Side-chain swaps in a minibinder against ClpS

The target was the bacterial ATP-dependent Clp protease adapter protein ClpS.

Target sequence: MSEVASQKQSATRTRKKSKTGEPSLYKVILLNDDYTTFDFVVSVLTGIFGKSVPEAVTITADVHHKGSGICGVFTRDIAETKVDMVTQSSKKAGFPLRCTIEKA

Starting binder sequence: SDENMTHESILKEMAENVEKVRQYRILAKKRGNLKLARKIAKLLKVAQDFYEEVKKGEGDGGAGLEMVRLMYEWVKKMA

The two are predicted to dock like this:
Amino acid sequence: MSEVASQKQSATRTRKKSKTGEPSLYKVILLNDDYTTFDFVVSVLTGIFGKSVPEAVTITADVHHKGSGICGVFTRDIAETKVDMVTQSSKKAGFPLRCTIEKA
Amino acid sequence: SDENMTHESILKEMAENVEKVRQYRILAKKRGNLKLARKIAKLLKVAQDFYEEVKKGEGDGGAGLEMVRLMYEWVKKMA
Repeated sequence: MSEVASQKQSATRTRKKSKTGEPSLYKVILLNDDYTTFDFVVSVLTGIFGKSVPEAVTITADVHHKGSGICGVFTRDIAETKVDMVTQSSKKAGFPLRCTIEKA
Repeated sequence: SDENMTHESILKEMAENVEKVRQYRILAKKRGNLKLARKIAKLLKVAQDFYEEVKKGEGDGGAGLEMVRLMYEWVKKMA
């Protein structure tokens, strides 16, 4: 019964997280590029991620200097929604700004 | 590499914009808007870091200039 063996393998996998129902958290990471204006990056950080302007300026400086910066930490669904919002806002504004998620 | 602007002209414009931002911090304090004044102080710290990097030749002068211009426009709007 190959179906039973597959289900049994999945059911017997390690239980490293004992807290039932606790979702994994993901970092949303903004990536540097040479074309997106700092004004637009700041607007994304304030408008989509709720950062204050001074926080957004600091993160923007980090993205520029370090190549990437963390915008926030969210559950998977929220992180994916935030990435989509950045993608759509960037397309509308004509910038190649990208972000990714990474398990926290 | 060097483009249209000299290293000295970039630093001069950065300094001019930083000074304008500093004037807005003084104004915010005079008006009792201490929350705004603290926000501007955070911007000025970032501006100083960019300025020093550009002065040392370690930073991208174009990016540094854009950042201080953005700070000035924001504080001007908040005034």

Every structure and binding outcome below came from prediction, and none was measured.

The first candidate was E66->F, in the binder's third helix, where the glutamate lay against target F38 and hydrogen-bonded to its backbone. The predicted effect on binding was strongly positive, and this became the best design so far. F66 gave up the hydrogen bond but touched target F38 and D39. Binder F50 also reached F38, binder E53 gained a hydrogen bond to target H64, and binder L70 moved from target F38 to V53. An aromatic ring probably suited this greasy patch better than a carboxylate, which also sat near the negative charge of D39.

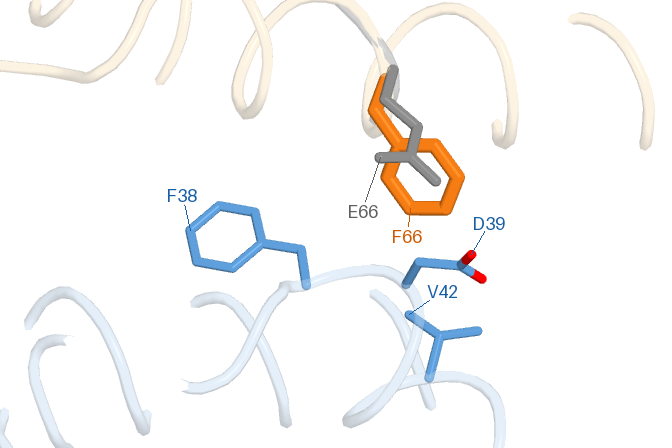
E66->F with the old binder laid onto the new pose, showing the old side chain in gray, the new one in orange, and target F38, D39 and V42 in blue. Dashes in these pictures mark polar contacts in a single prediction; some don't hold up in repeat predictions, and the text doesn't count them.

On top of that came M71->T, at a third-helix position that rested on target V57. Predicted binding improved, and the swap was kept. T71 only grazed V57, while binder K39 picked up a contact with target P54. The shorter side chain may have let the helices settle more comfortably against the target, though the contacts alone did not establish that.

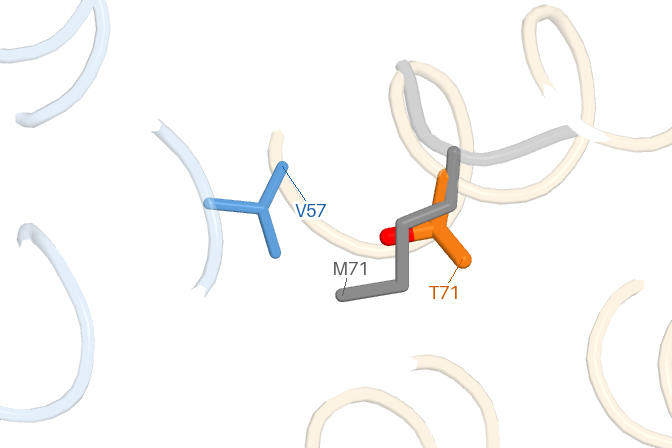
M71->T beside target V57.

Next was W74->K, further along the same helix, where the tryptophan covered target V53 and P54. This variant lost a great deal of predicted affinity, so W74 stayed. The binder could not be placed on the target with confidence, leaving no new contacts to interpret. One plausible reading was that a long, charged side chain was unwelcome beside the nonpolar valine and proline.

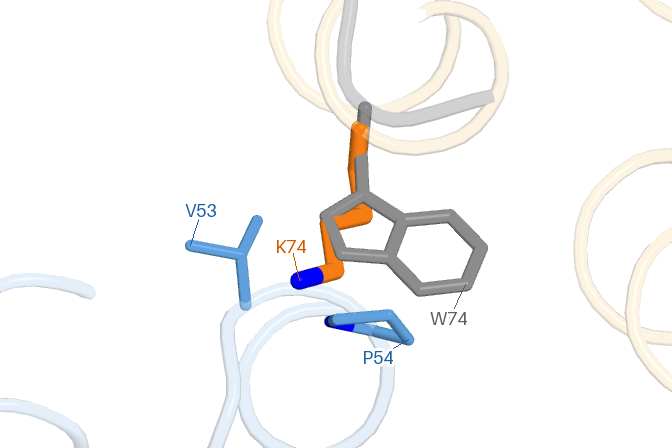
W74->K with target V53 and P54.

The following candidate combined N17->K + G59->L, in the binder's first helix and a loop, respectively. Neither original residue had a consistent contact with the target. The computed effect on binding was positive, and both swaps were carried forward. K17 still made no lasting contact, whereas L59 leaned on target F38. Binder F66 and M67 both reached target V42, and binder F50 let go of target H64 and H65. Extra nonpolar cover for F38 seemed the likeliest explanation, but the swaps were never tested apart, so neither could be given the credit.

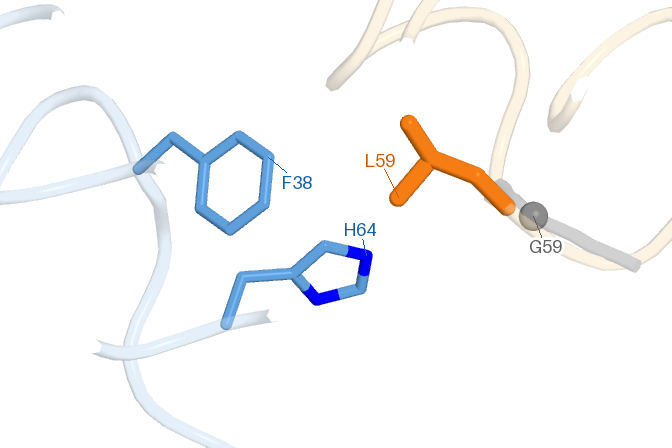
G59->L with target F38 and H64.

F66->M replaced the binder ring that by then touched target F38, D39 and V42. Modelled binding worsened, and F66 was retained. The methionine still met F38 and D39 but no longer reached V42. Being hydrophobic was apparently not enough here: a broad, rigid ring probably filled the space better than a thin, flexible chain.

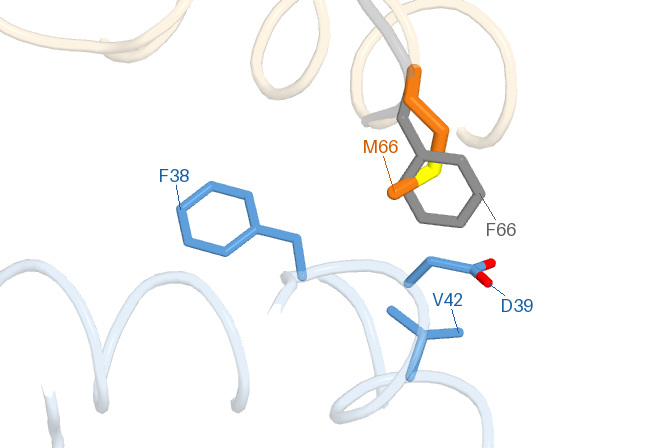
F66->M against target F38, D39 and V42.

One position along, M67->Y changed a binder methionine nestled among target F38, V42, V57 and T60. The variant was predicted to lose much of its affinity and was dropped. Y67 touched only V57, and binder L43 lost its own contact with that valine, although binder F50 regained target H64 and H65. The stiff, hydroxyl-tipped ring probably could not follow the contour that methionine had bent to fit, and so disturbed the packing nearby.

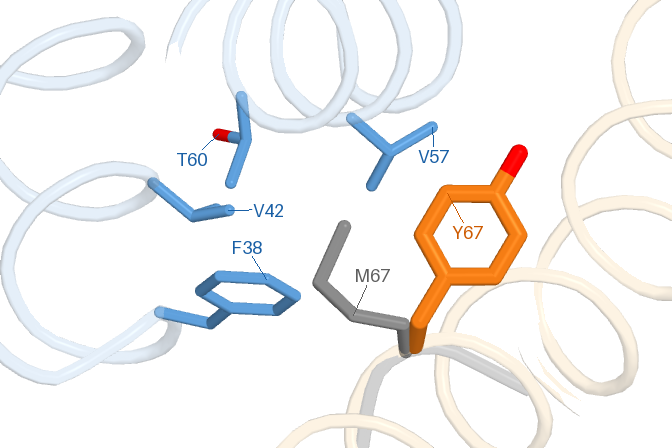
M67->Y among target F38, V42, V57 and T60.

W74->S returned to the binder tryptophan lying over target V53 and P54. Its predicted effect on binding was about neutral, and the best design so far was unchanged. Serine still touched both residues. Binder M78 reached target P54 and binder F50 met target H64 and H65, while binder F66 and M67 slipped off target V42. The large ring therefore looked dispensable, which suggested that lysine's trouble had come from its charge or shape more than from the removal of tryptophan.

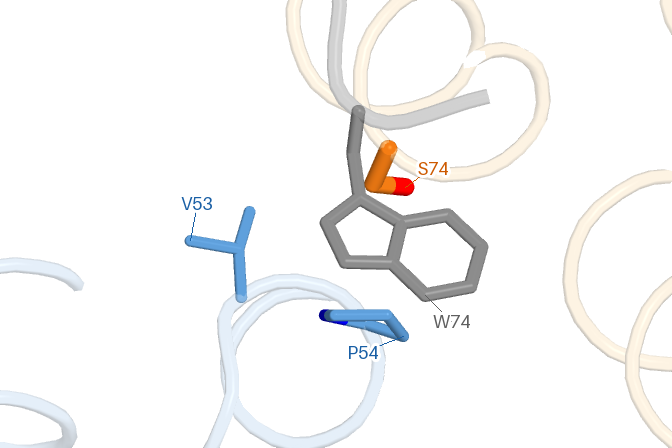
W74->S with target V53 and P54.

A28->M altered a residue in the binder's first helix that had no regular contact with ClpS. Computed binding held roughly level, and the swap was not kept. Methionine found no stable partner on the target either, so the added bulk presumably sat too far from the interface to matter.

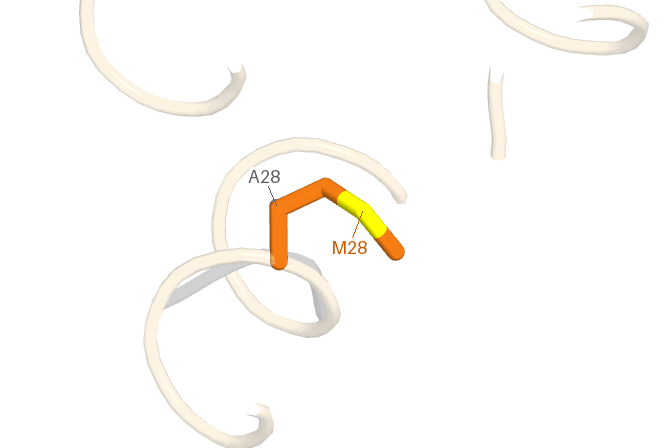
A28->M, with no target residue near enough to be drawn.

L70->I came next, at a third-helix leucine that contacted target V42, V53 and V57. The variant kept about the same predicted affinity, and leucine stayed. Isoleucine held on to V42 and V57 but lost V53. A similarly sized hydrocarbon seemed to serve this cluster of valines well enough despite its different branching.

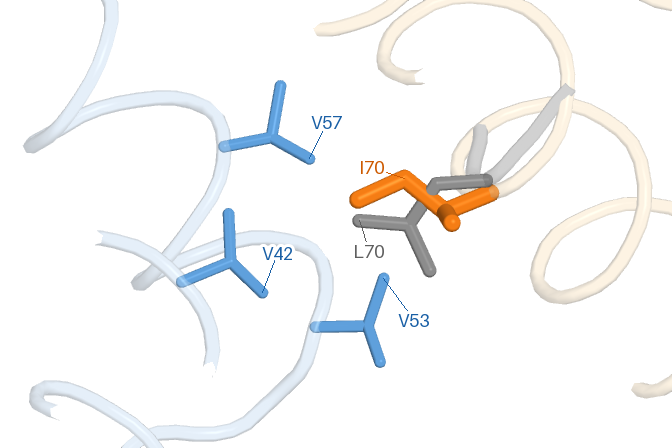
L70->I facing target V42, V53 and V57.

In the binder's second helix, L43->R replaced a leucine that sat against target P54 and V57. The modelled effect on binding was strongly negative, and the swap was discarded. Arginine touched P54 but not V57, and binder W74 came away from target V53. The likely cost was bringing a charged group that prefers water onto a nonpolar surface, while also giving up leucine's fit against V57.

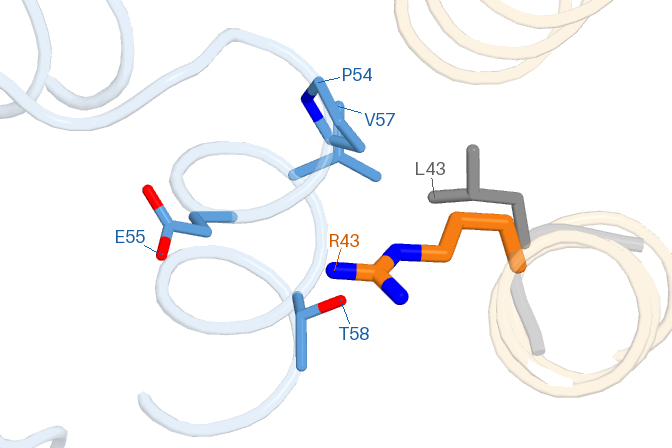
L43->R with target P54, E55, V57 and T58.

L70->V shortened the binder leucine that spanned target V42, V53 and V57. Predicted binding stayed about where it was, so the best design so far kept L70. Valine merely brushed V53 and V57 and no longer reached V42. Close packing at this position apparently contributed little, at least while the side chain remained nonpolar.

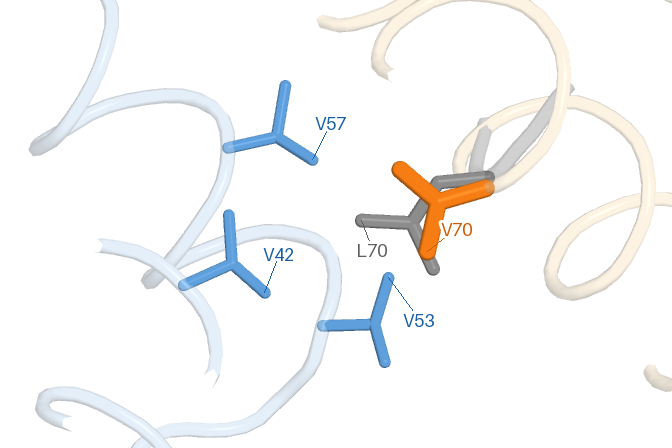
L70->V facing target V42, V53 and V57.

A63->M enlarged a residue early in the binder's third helix that touched target F38. This variant roughly kept its computed affinity and was not taken forward. Methionine touched F38 just as alanine had, and gained no other partner. There seemed to be room for a longer side chain, but little for it to do.

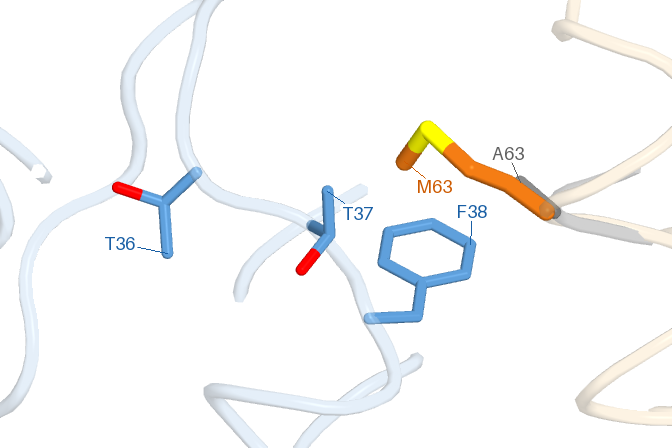
A63->M near target T36, T37 and F38.

K39->E reversed the charge of a binder residue in the second helix that rested on target P54. The predicted effect on binding was essentially neutral, and K39 remained. Glutamate lay against P54 as well. That contact probably relied on the carbon stem the two side chains share, with the sign of the charge mattering little.

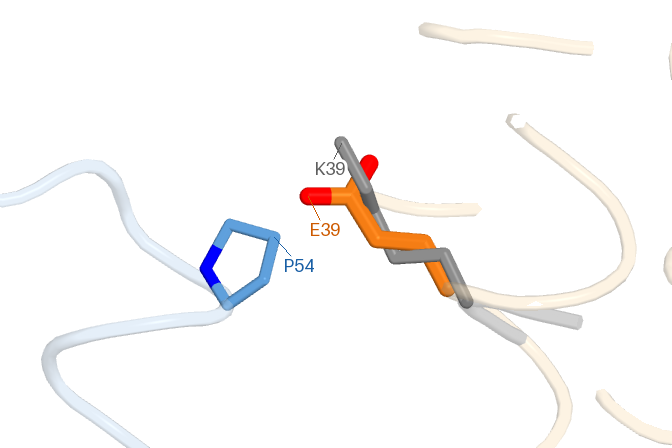
K39->E beside target P54.

F66->W + L70->F enlarged two binder residues at once. F66 had touched target F38, D39 and V42, and L70 had touched target V42, V53 and V57. Modelled binding held about steady, and neither swap was adopted. Each new ring kept its predecessor's partners, while binder M67 lost target V42 and binder F50 gained target H64 and H65. The extra bulk seemed to be accommodated without benefit, although opposing effects of the two swaps could not be excluded.

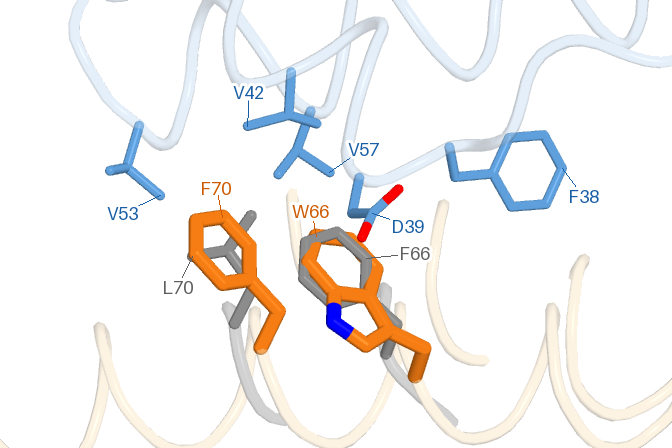
F66->W + L70->F with target F38, D39, V42, V53 and V57.

T71->V exchanged a hydroxyl for a methyl on the binder threonine that just skimmed target V57. The variant's expected affinity was about unchanged, and T71 stayed. Valine made fuller contact with V57 and binder F50 reached target H64, but binder F66 lost target V42. Since threonine had beaten methionine and valine matched threonine, compact size probably mattered more here than polarity.

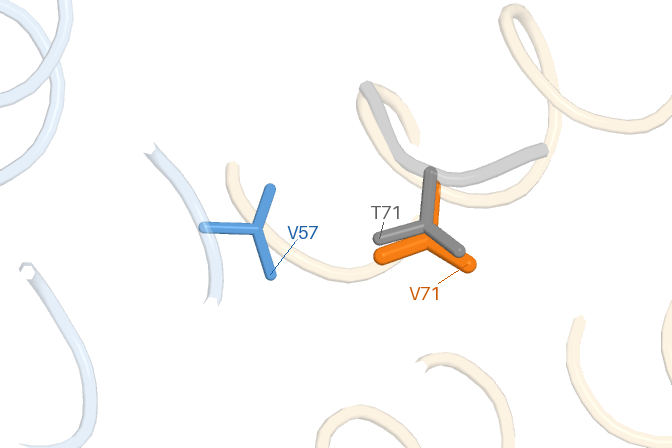
T71->V beside target V57.

L59->Y + L70->E changed both the binder's loop leucine on target F38 and its helical leucine on target V42, V53 and V57. The predicted effect on binding was strongly negative, and the pair was rejected. Y59 kept F38 and added target H64, while E70 made only glancing contact with V53 and V57. Binder F66 and M67 both lost V42, and binder F50 gained target H64 and H65. A carboxylate among the valines was the natural suspect, since similarly light contact from V70 had been tolerated, but a cost from the tyrosine could not be ruled out.

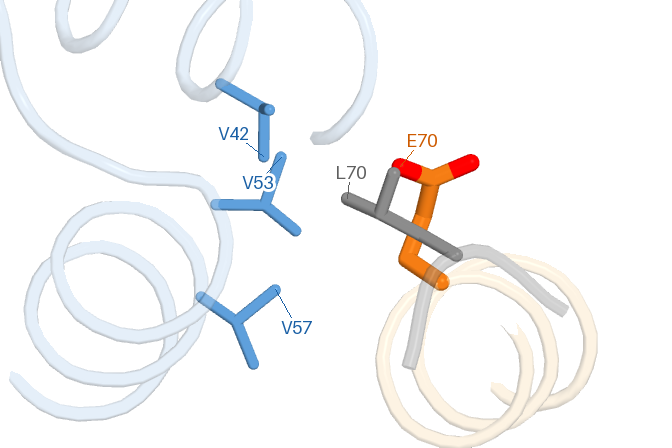
L70->E facing target V42, V53 and V57.

The best design overall carried N17->K + G59->L + E66->F + M71->T. It was predicted to bind far better than the starting binder, and its interface was modelled with confidence.

Final binder sequence: SDENMTHESILKEMAEKVEKVRQYRILAKKRGNLKLARKIAKLLKVAQDFYEEVKKGELDGGAGLFMVRLTYEWVKKMA

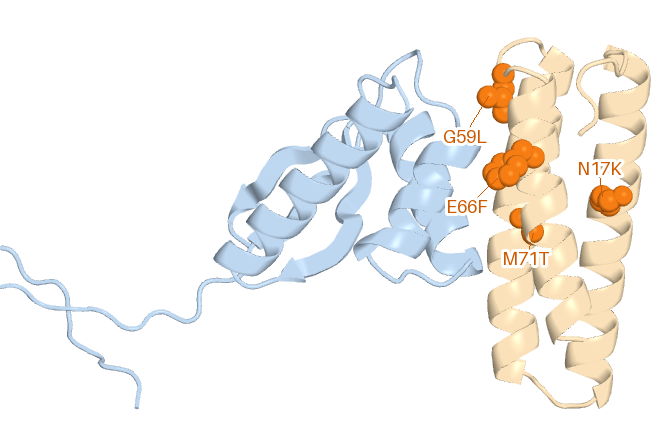
The whole final complex, with the target in pale blue, the binder in pale orange, and side chains that differ from the start as orange spheres.

Taken together, the predictions favored a binder that laid well-fitted nonpolar side chains over target F38, V42, V53, P54 and V57. The clearest preferences on the binder were an aromatic ring at 66 against target F38 and V42, a flexible methionine at 67 reaching between target F38, V42, V57 and T60, and a leucine at 43 on target P54 and V57. They also favored a compact threonine or valine at 71. Leucine at 59 added cover for target F38, though its predicted benefit was seen only together with binder K17. Binder V46 and F50 added packing and E53 hydrogen-bonded to target H64 and H65, but their importance went untested.

Other binder positions were more forgiving. Position 70 accepted several nonpolar side chains, 74 took tryptophan or serine, 63 took alanine or methionine, and 39 took either charge. The predictions argued against tyrosine at 67, against methionine at 66 or 71, and most consistently against charge facing the nonpolar patch, as with arginine at 43, glutamate at 66, lysine at 74 and probably glutamate at 70.